The target is proteasome assembly chaperone 3 from Archaea: MSRAKIIKEEIVERETTFFAVYIETKNANQLFLSEGEDKLGTLAVAIPQPQNLVGSPLSSILLGDRNMMIARALAELLAQKTKKIGLVSVFIKSVTEQEAAPILRKLMEKTLKK

The starting design is a 91-residue minibinder: NKYIKIFKELKKEAQADAKEAKEKKKGDSEDMDTLIDAFNILIAAISLAIAALEAELEGKPSFSYYSLSAKSVKKLKSFRKGLADMLDALQ

The site is a largely nonpolar patch of strands bordered by loops. Binder helix 2 lays T34, A38 and I41 along target I47, P48 and I85, while its D31 and D37 hydrogen-bond to the target's Q51 backbone and N27. From helix 3, F79, L83, M86 and L90 cover a surface that includes target V45, I47, P50 and L58.

All structures, and all verdicts on whether binding improves, weakens or holds, are computed rather than measured. Each step alters the current lead, initially the starting design.

## Step 1: E58D and F79R

With E58D and F79R, the binder ranks far worse. Its F79 had rested on target V45, I47, L58 and S60, whereas its E58 had no stable partner. The variant cannot be placed reliably, probably because arginine brings charge onto a nonpolar surface.

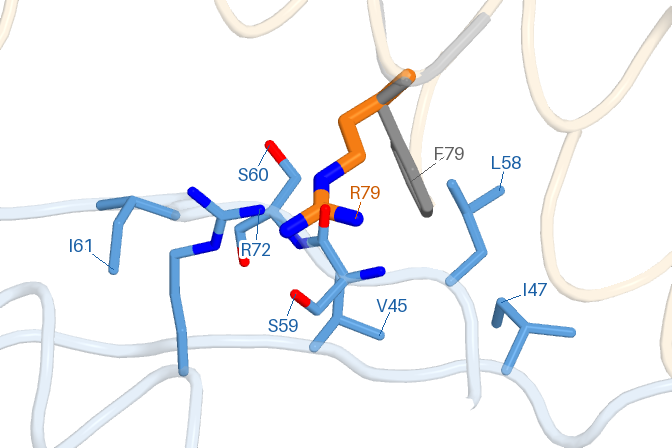
F79R overlaid on the earlier pose, with the old side chain gray, the new one orange, and target residues including V45, I47 and L58 blue. These views use one predicted model apiece and draw its polar contacts as dashes; a bond that most other predictions lack is treated as absent in the text.

## Step 2: K75N

K75N ranks better and becomes the current lead. Lysine lay against target M68; asparagine instead forms a hydrogen bond with target S60, involving backbone. A short, neutral amide may suit this strand better than a long, charged chain.

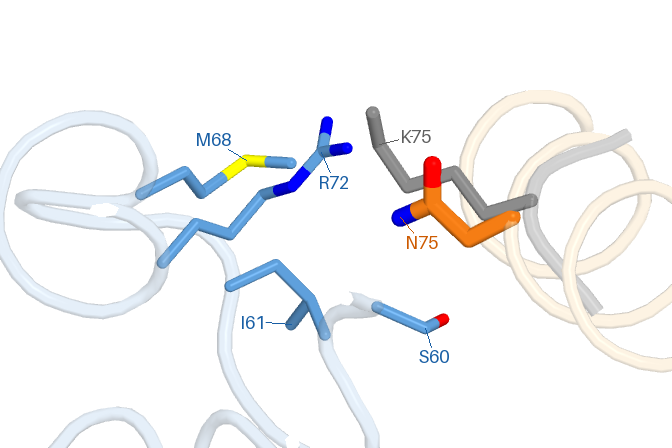
K75N beside target S60, I61 and M68.

## Step 3: L68S and S78P

L68S and S78P together improve the ranking, and both are kept. Neither position had a consistent target contact, and now the serine merely grazes target D65. Binder N75 gains target I61, while binder F79 loses target L62. These small changes do not clearly explain the gain.

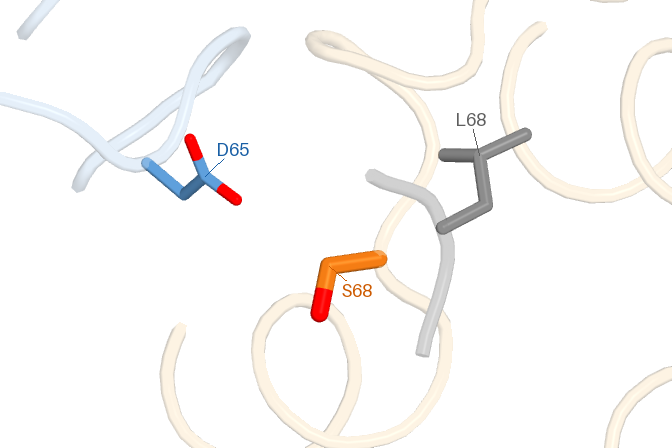
L68S near target D65.

## Step 4: T34V

T34V ranks far worse. Threonine sat against target I85; valine meets target P48 in a shifted pose, with binder I41, F79 and M86 each losing a contact. The two side chains are similar in size, so the hydroxyl may matter, although no hydrogen bond to the target accounts for this.

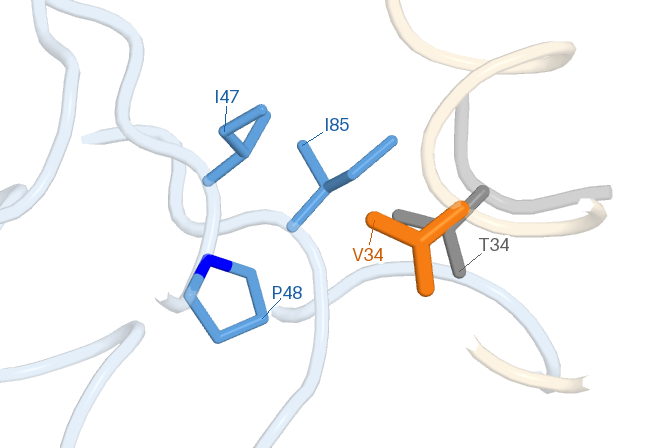
T34V among target I47, P48 and I85.

## Step 5: L83V and M86I

The pair L83V and M86I ranks far worse, leaving no dependable model of the complex. Both original residues touched target L58, and the methionine also reached target I47, Q49 and P50. Shorter, beta-branched side chains plausibly lack that reach, and they are less favorable in a helix.

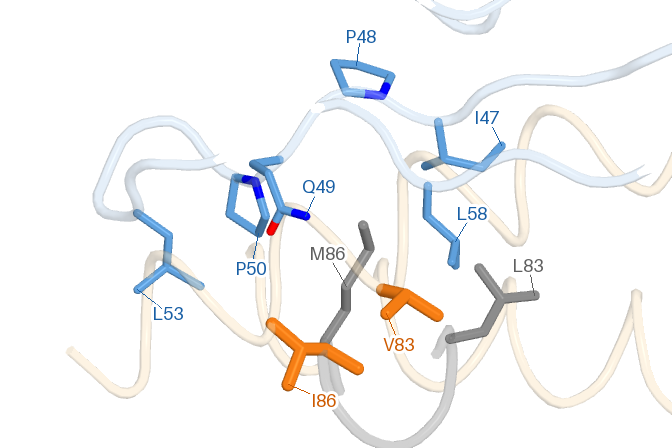
L83V and M86I overlaid on the earlier pose, near target I47, P50 and L58.

## Step 6: M86K

The ranking worsens with M86K. Lysine retains target L58 and hydrogen-bonds to target Q49, but gives up methionine's packing against target I47 and P50. Binder D31 also loses its bond to target Q51. The new polar contact apparently cannot repay these losses.

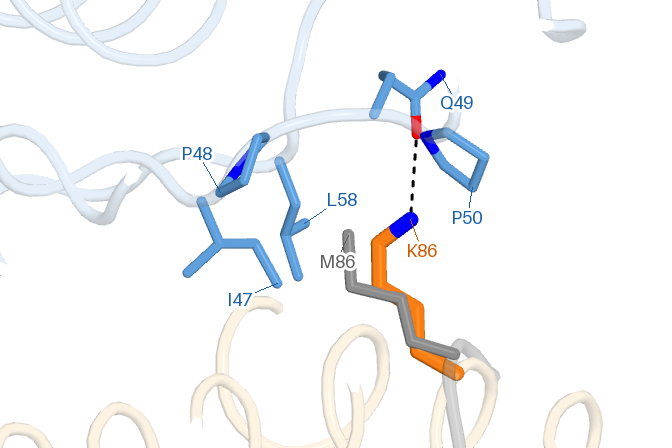
M86K with target I47, Q49, P50 and L58.

## Step 7: L76F and M86A

Combining L76F with M86A ranks far worse. Binder position 76, formerly skimming target S60 and I61, now leans on target L62. Alanine, however, keeps only target P50 of methionine's partners, and binder L83 leaves target L58. The lost packing probably outweighs the addition.

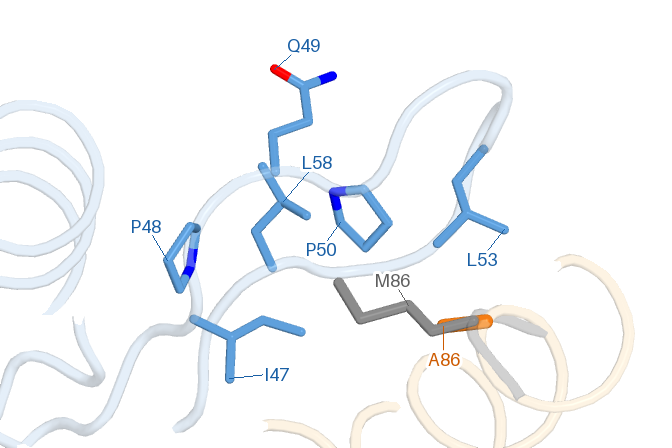
M86A facing target I47, P50 and L58.

## Step 8: A49H and Y65W

A49H with Y65W ranks better, and both enter the current lead. Where alanine made no lasting contact, histidine hydrogen-bonds to the backbone of target L62 and rests against target L63. In the binder's loop, tyrosine only brushed target G64 and D65, whereas the larger tryptophan covers target L40 and L63.

Binder A45 and L76 also engage target L62, though binder Y66 lets go of target L63. Fuller burial of these leucines is a likely benefit, but neither substitution can be credited alone.

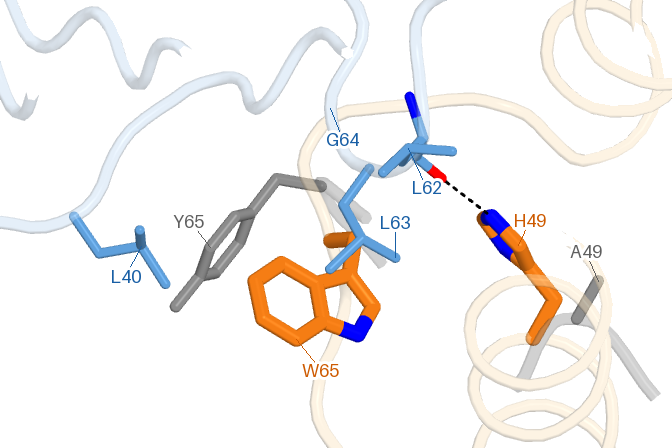
A49H and Y65W with target L40, L62, L63 and G64.

## Step 9: W65Y and F79D

The variant carrying W65Y and F79D ranks far worse and has no reliable placement. It removes tryptophan from target L40 and L63 and phenylalanine from the patch around target I47. Burying aspartate there should be costly, although the reversion may contribute too.

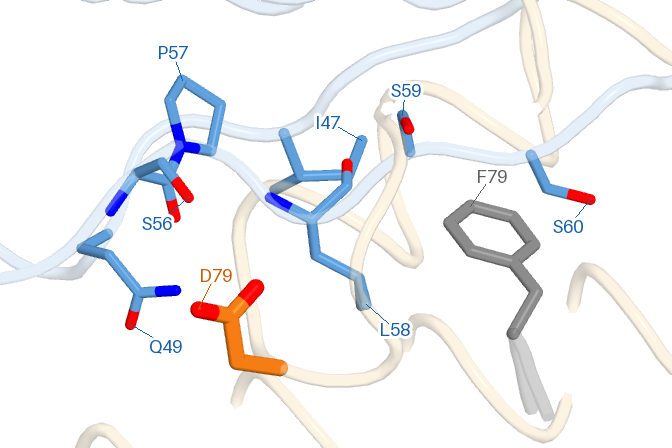
F79D overlaid on the earlier pose, near target I47, L58 and S60.

## Step 10: L48V and N75L

L48V and N75L leave the design ranked far worse. Valine loses the contact leucine made with target L63. At binder position 75, the hydrogen bond to target S60 and packing against target I61 give way to a faint touch on that serine. The binder shifts, suggesting that one or both original residues help seat it.

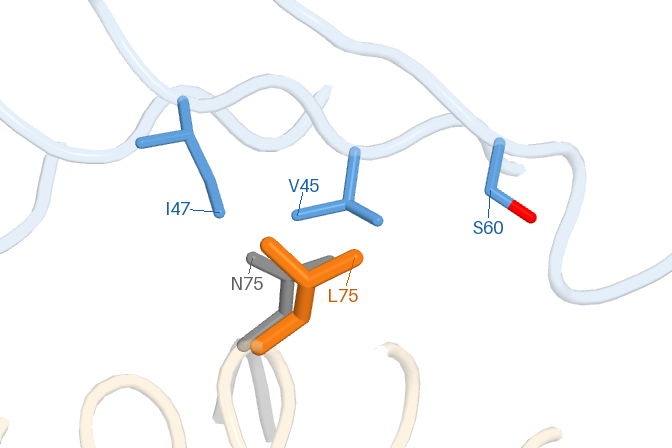
N75L near target V45, I47 and S60, with the old binder overlaid on the new pose.

## Step 11: S67D and F79Q

Together, S67D and F79Q rank far worse. Glutamine keeps target L58 and S60 but loses target V45 and I47, nonpolar partners well suited to a phenyl ring. Aspartate drops serine's contact with target G64 and stays beside target D65, where like charges may repel.

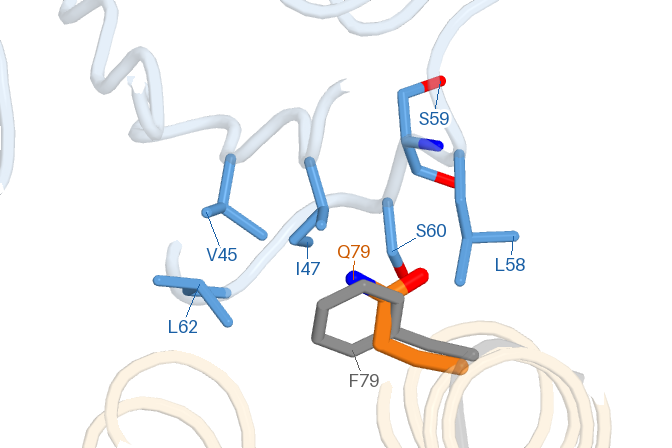
F79Q with target V45, I47, L58 and S60.

## Step 12: S67E and M86A

A worse ranking follows S67E and M86A. Of serine's partners, glutamate retains only target D65. Alanine scarcely reaches target P50, L53 and L58, and binder A38, F79 and L83 lose contacts too, suggesting that methionine supports the surrounding packing.

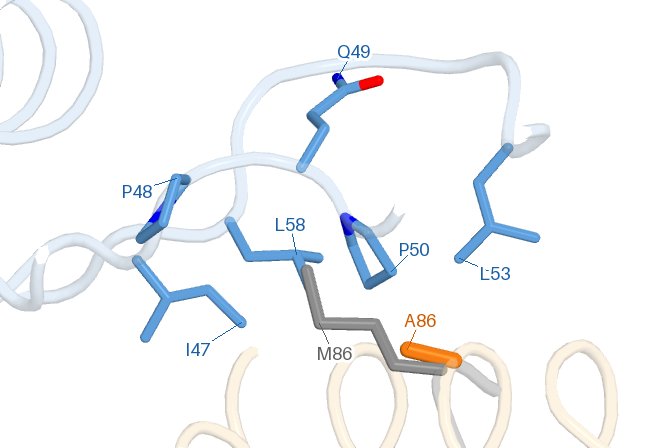
M86A near target P50, L53 and L58.

## Step 13: S67E and F79D

S67E paired with F79D ranks far worse, and the binder's position becomes uncertain. In the lead's arrangement, one new carboxylate would adjoin target D65 and the other would replace the ring on target V45 and I47. Both settings look unfavorable for an acid.

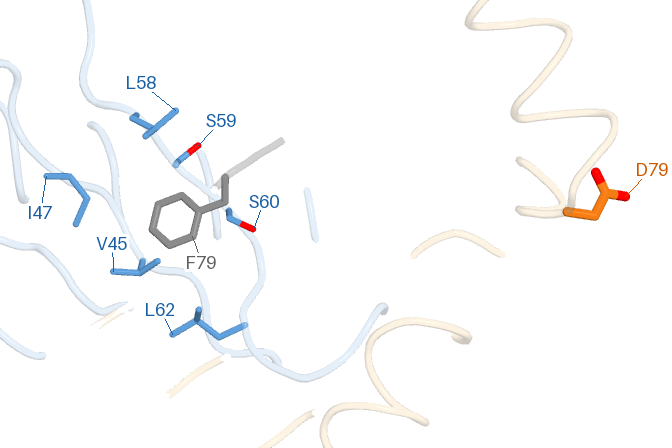
F79D overlaid on the earlier pose, against target V45, I47 and L58.

## Step 14: H49L and K71E

With H49L and K71E, the design ranks far worse and yields no trustworthy complex. Leucine cannot reproduce histidine's hydrogen bond to the target L62 backbone, and glutamate reverses the charge of a lysine that lay against target D65. Either could be responsible.

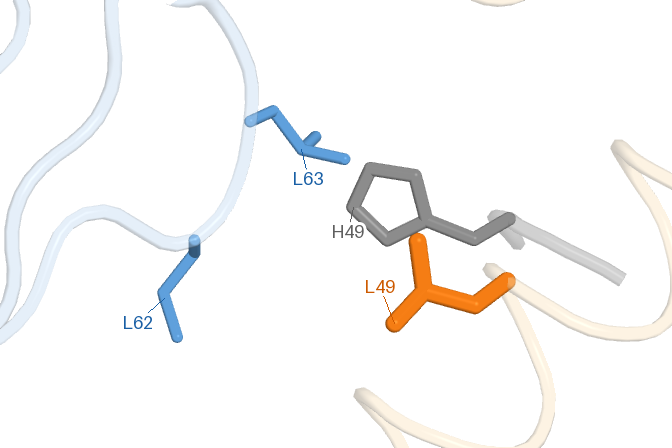
H49L overlaid on the earlier pose, beside target L62 and L63.

## Step 15: M86V

M86V ranks worse. Methionine spanned target I47, Q49, P50 and L58, while valine only grazes the proline. Binder A38 and F79 also lose target I47. Nonpolar character without length seems insufficient here.

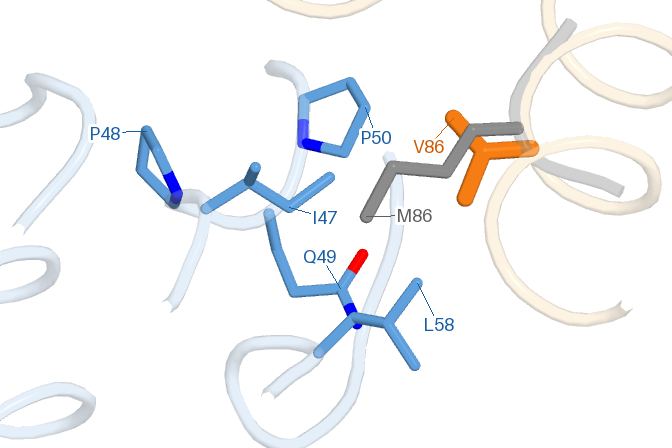
M86V with target I47, Q49, P50 and L58.

## Step 16: Y66K and F79M

The combination of Y66K and F79M ranks worse. Lysine trades tyrosine's contact with target G41 for a glancing one with target D65. Methionine preserves phenylalanine's partners except target V45. Its nonpolar character may explain why the decline is milder than in variants with polar replacements for the ring.

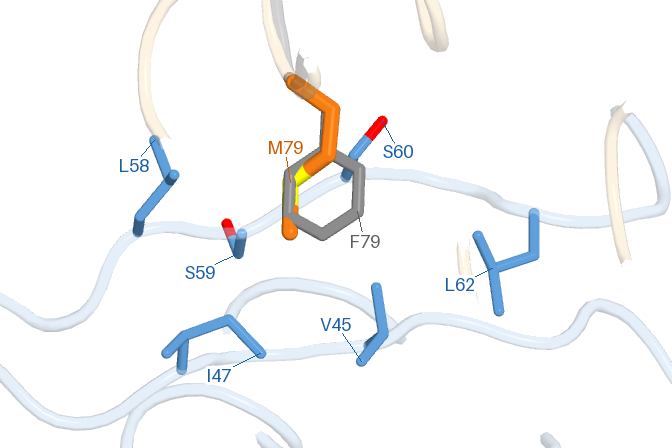
F79M among target V45, I47, L58 and S60.

## Step 17: S67D and S68M

S67D and S68M rank worse as a pair. Aspartate loses serine's contacts with target G64 and D65. Methionine reaches target L63 and G64 but forfeits the backbone hydrogen bond that binder S68 makes with target D65 in the current lead. Binder H49 also leaves target L63, so the added bulk may disturb its neighbors.

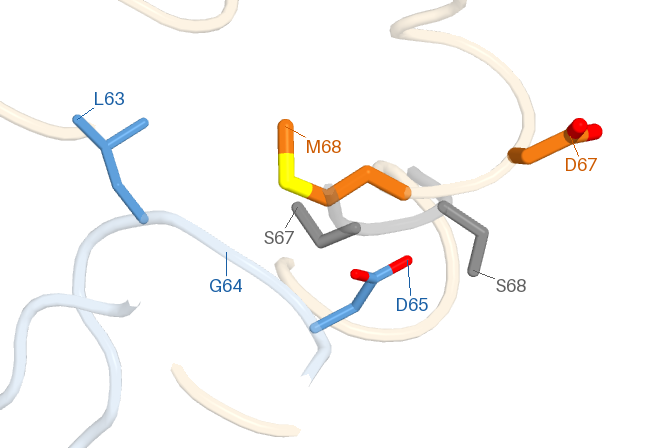
S67D and S68M beside target L63, G64 and D65.

## Step 18: Y66S

Y66S leaves the ranking essentially unchanged and is not adopted. Tyrosine rested on target G41, while serine just brushes target D65. This ring appears dispensable.

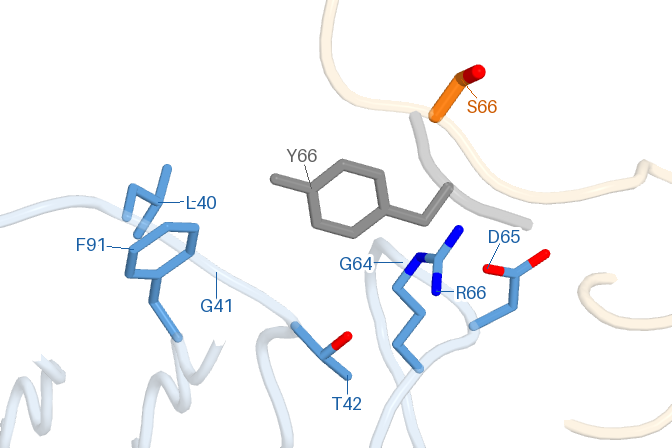
Y66S near target L40, G41 and D65.

## Step 19: S67G

S67G ranks about level with the current lead, which is retained. Packing against target G64 and D65 fades, but binder W65 and Y66 gain main-chain hydrogen bonds with target G64. Glycine's flexibility may allow this compensation.

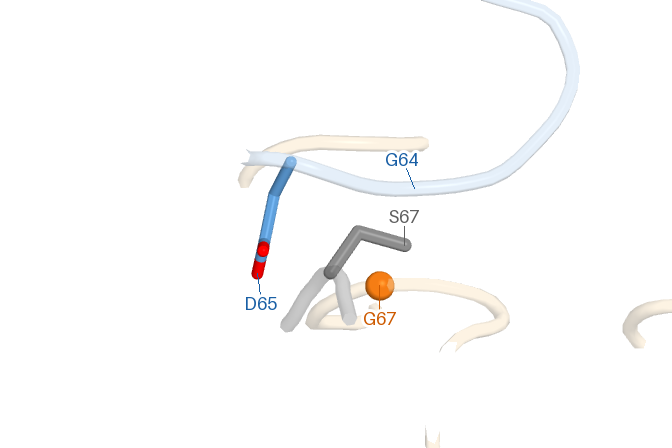
S67G beside target G64 and D65.

## The resulting design

The best design overall comes from step 8. It carries A49H, Y65W, L68S, K75N and S78P, ranks far better than the start, and has a confidently predicted interface.

Its sequence is: NKYIKIFKELKKEAQADAKEAKEKKKGDSEDMDTLIDAFNILIAAISLHIAALEAELEGKPSFSWYSSSAKSVKNLKPFRKGLADMLDALQ

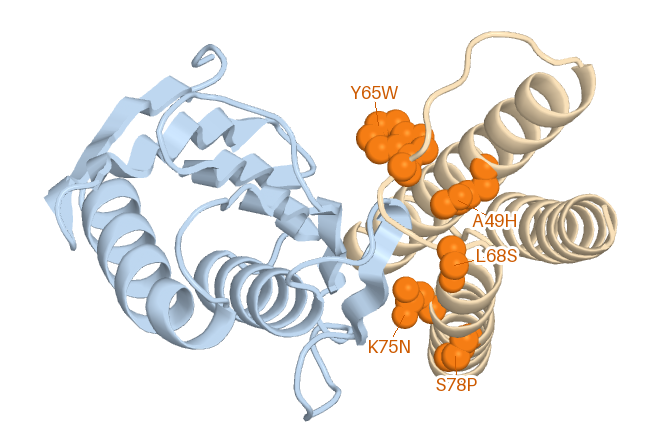
The final complex, with the target pale blue, the binder pale orange, and side chains that differ from the start as orange spheres.

## What the target wants

The predictions favor large nonpolar side chains over target V45, I47, P50 and L58: phenylalanine at binder position 79 and a long, unbranched methionine at 86, probably supported by leucine at 83. They also prefer threonine to valine at binder position 34.

Along target S60 to L63, they favor hydrogen bonding combined with packing, supplied by binder N75 and by H49 together with W65. The binder's loop is more permissive at 66 and 67, tolerating serine and glycine respectively.

The predictions argue against polar or charged residues at binder position 79 and short, branched or charged ones at 86. Acids at binder positions 67 and 71, near target D65, also look unfavorable, although they appear only alongside other substitutions.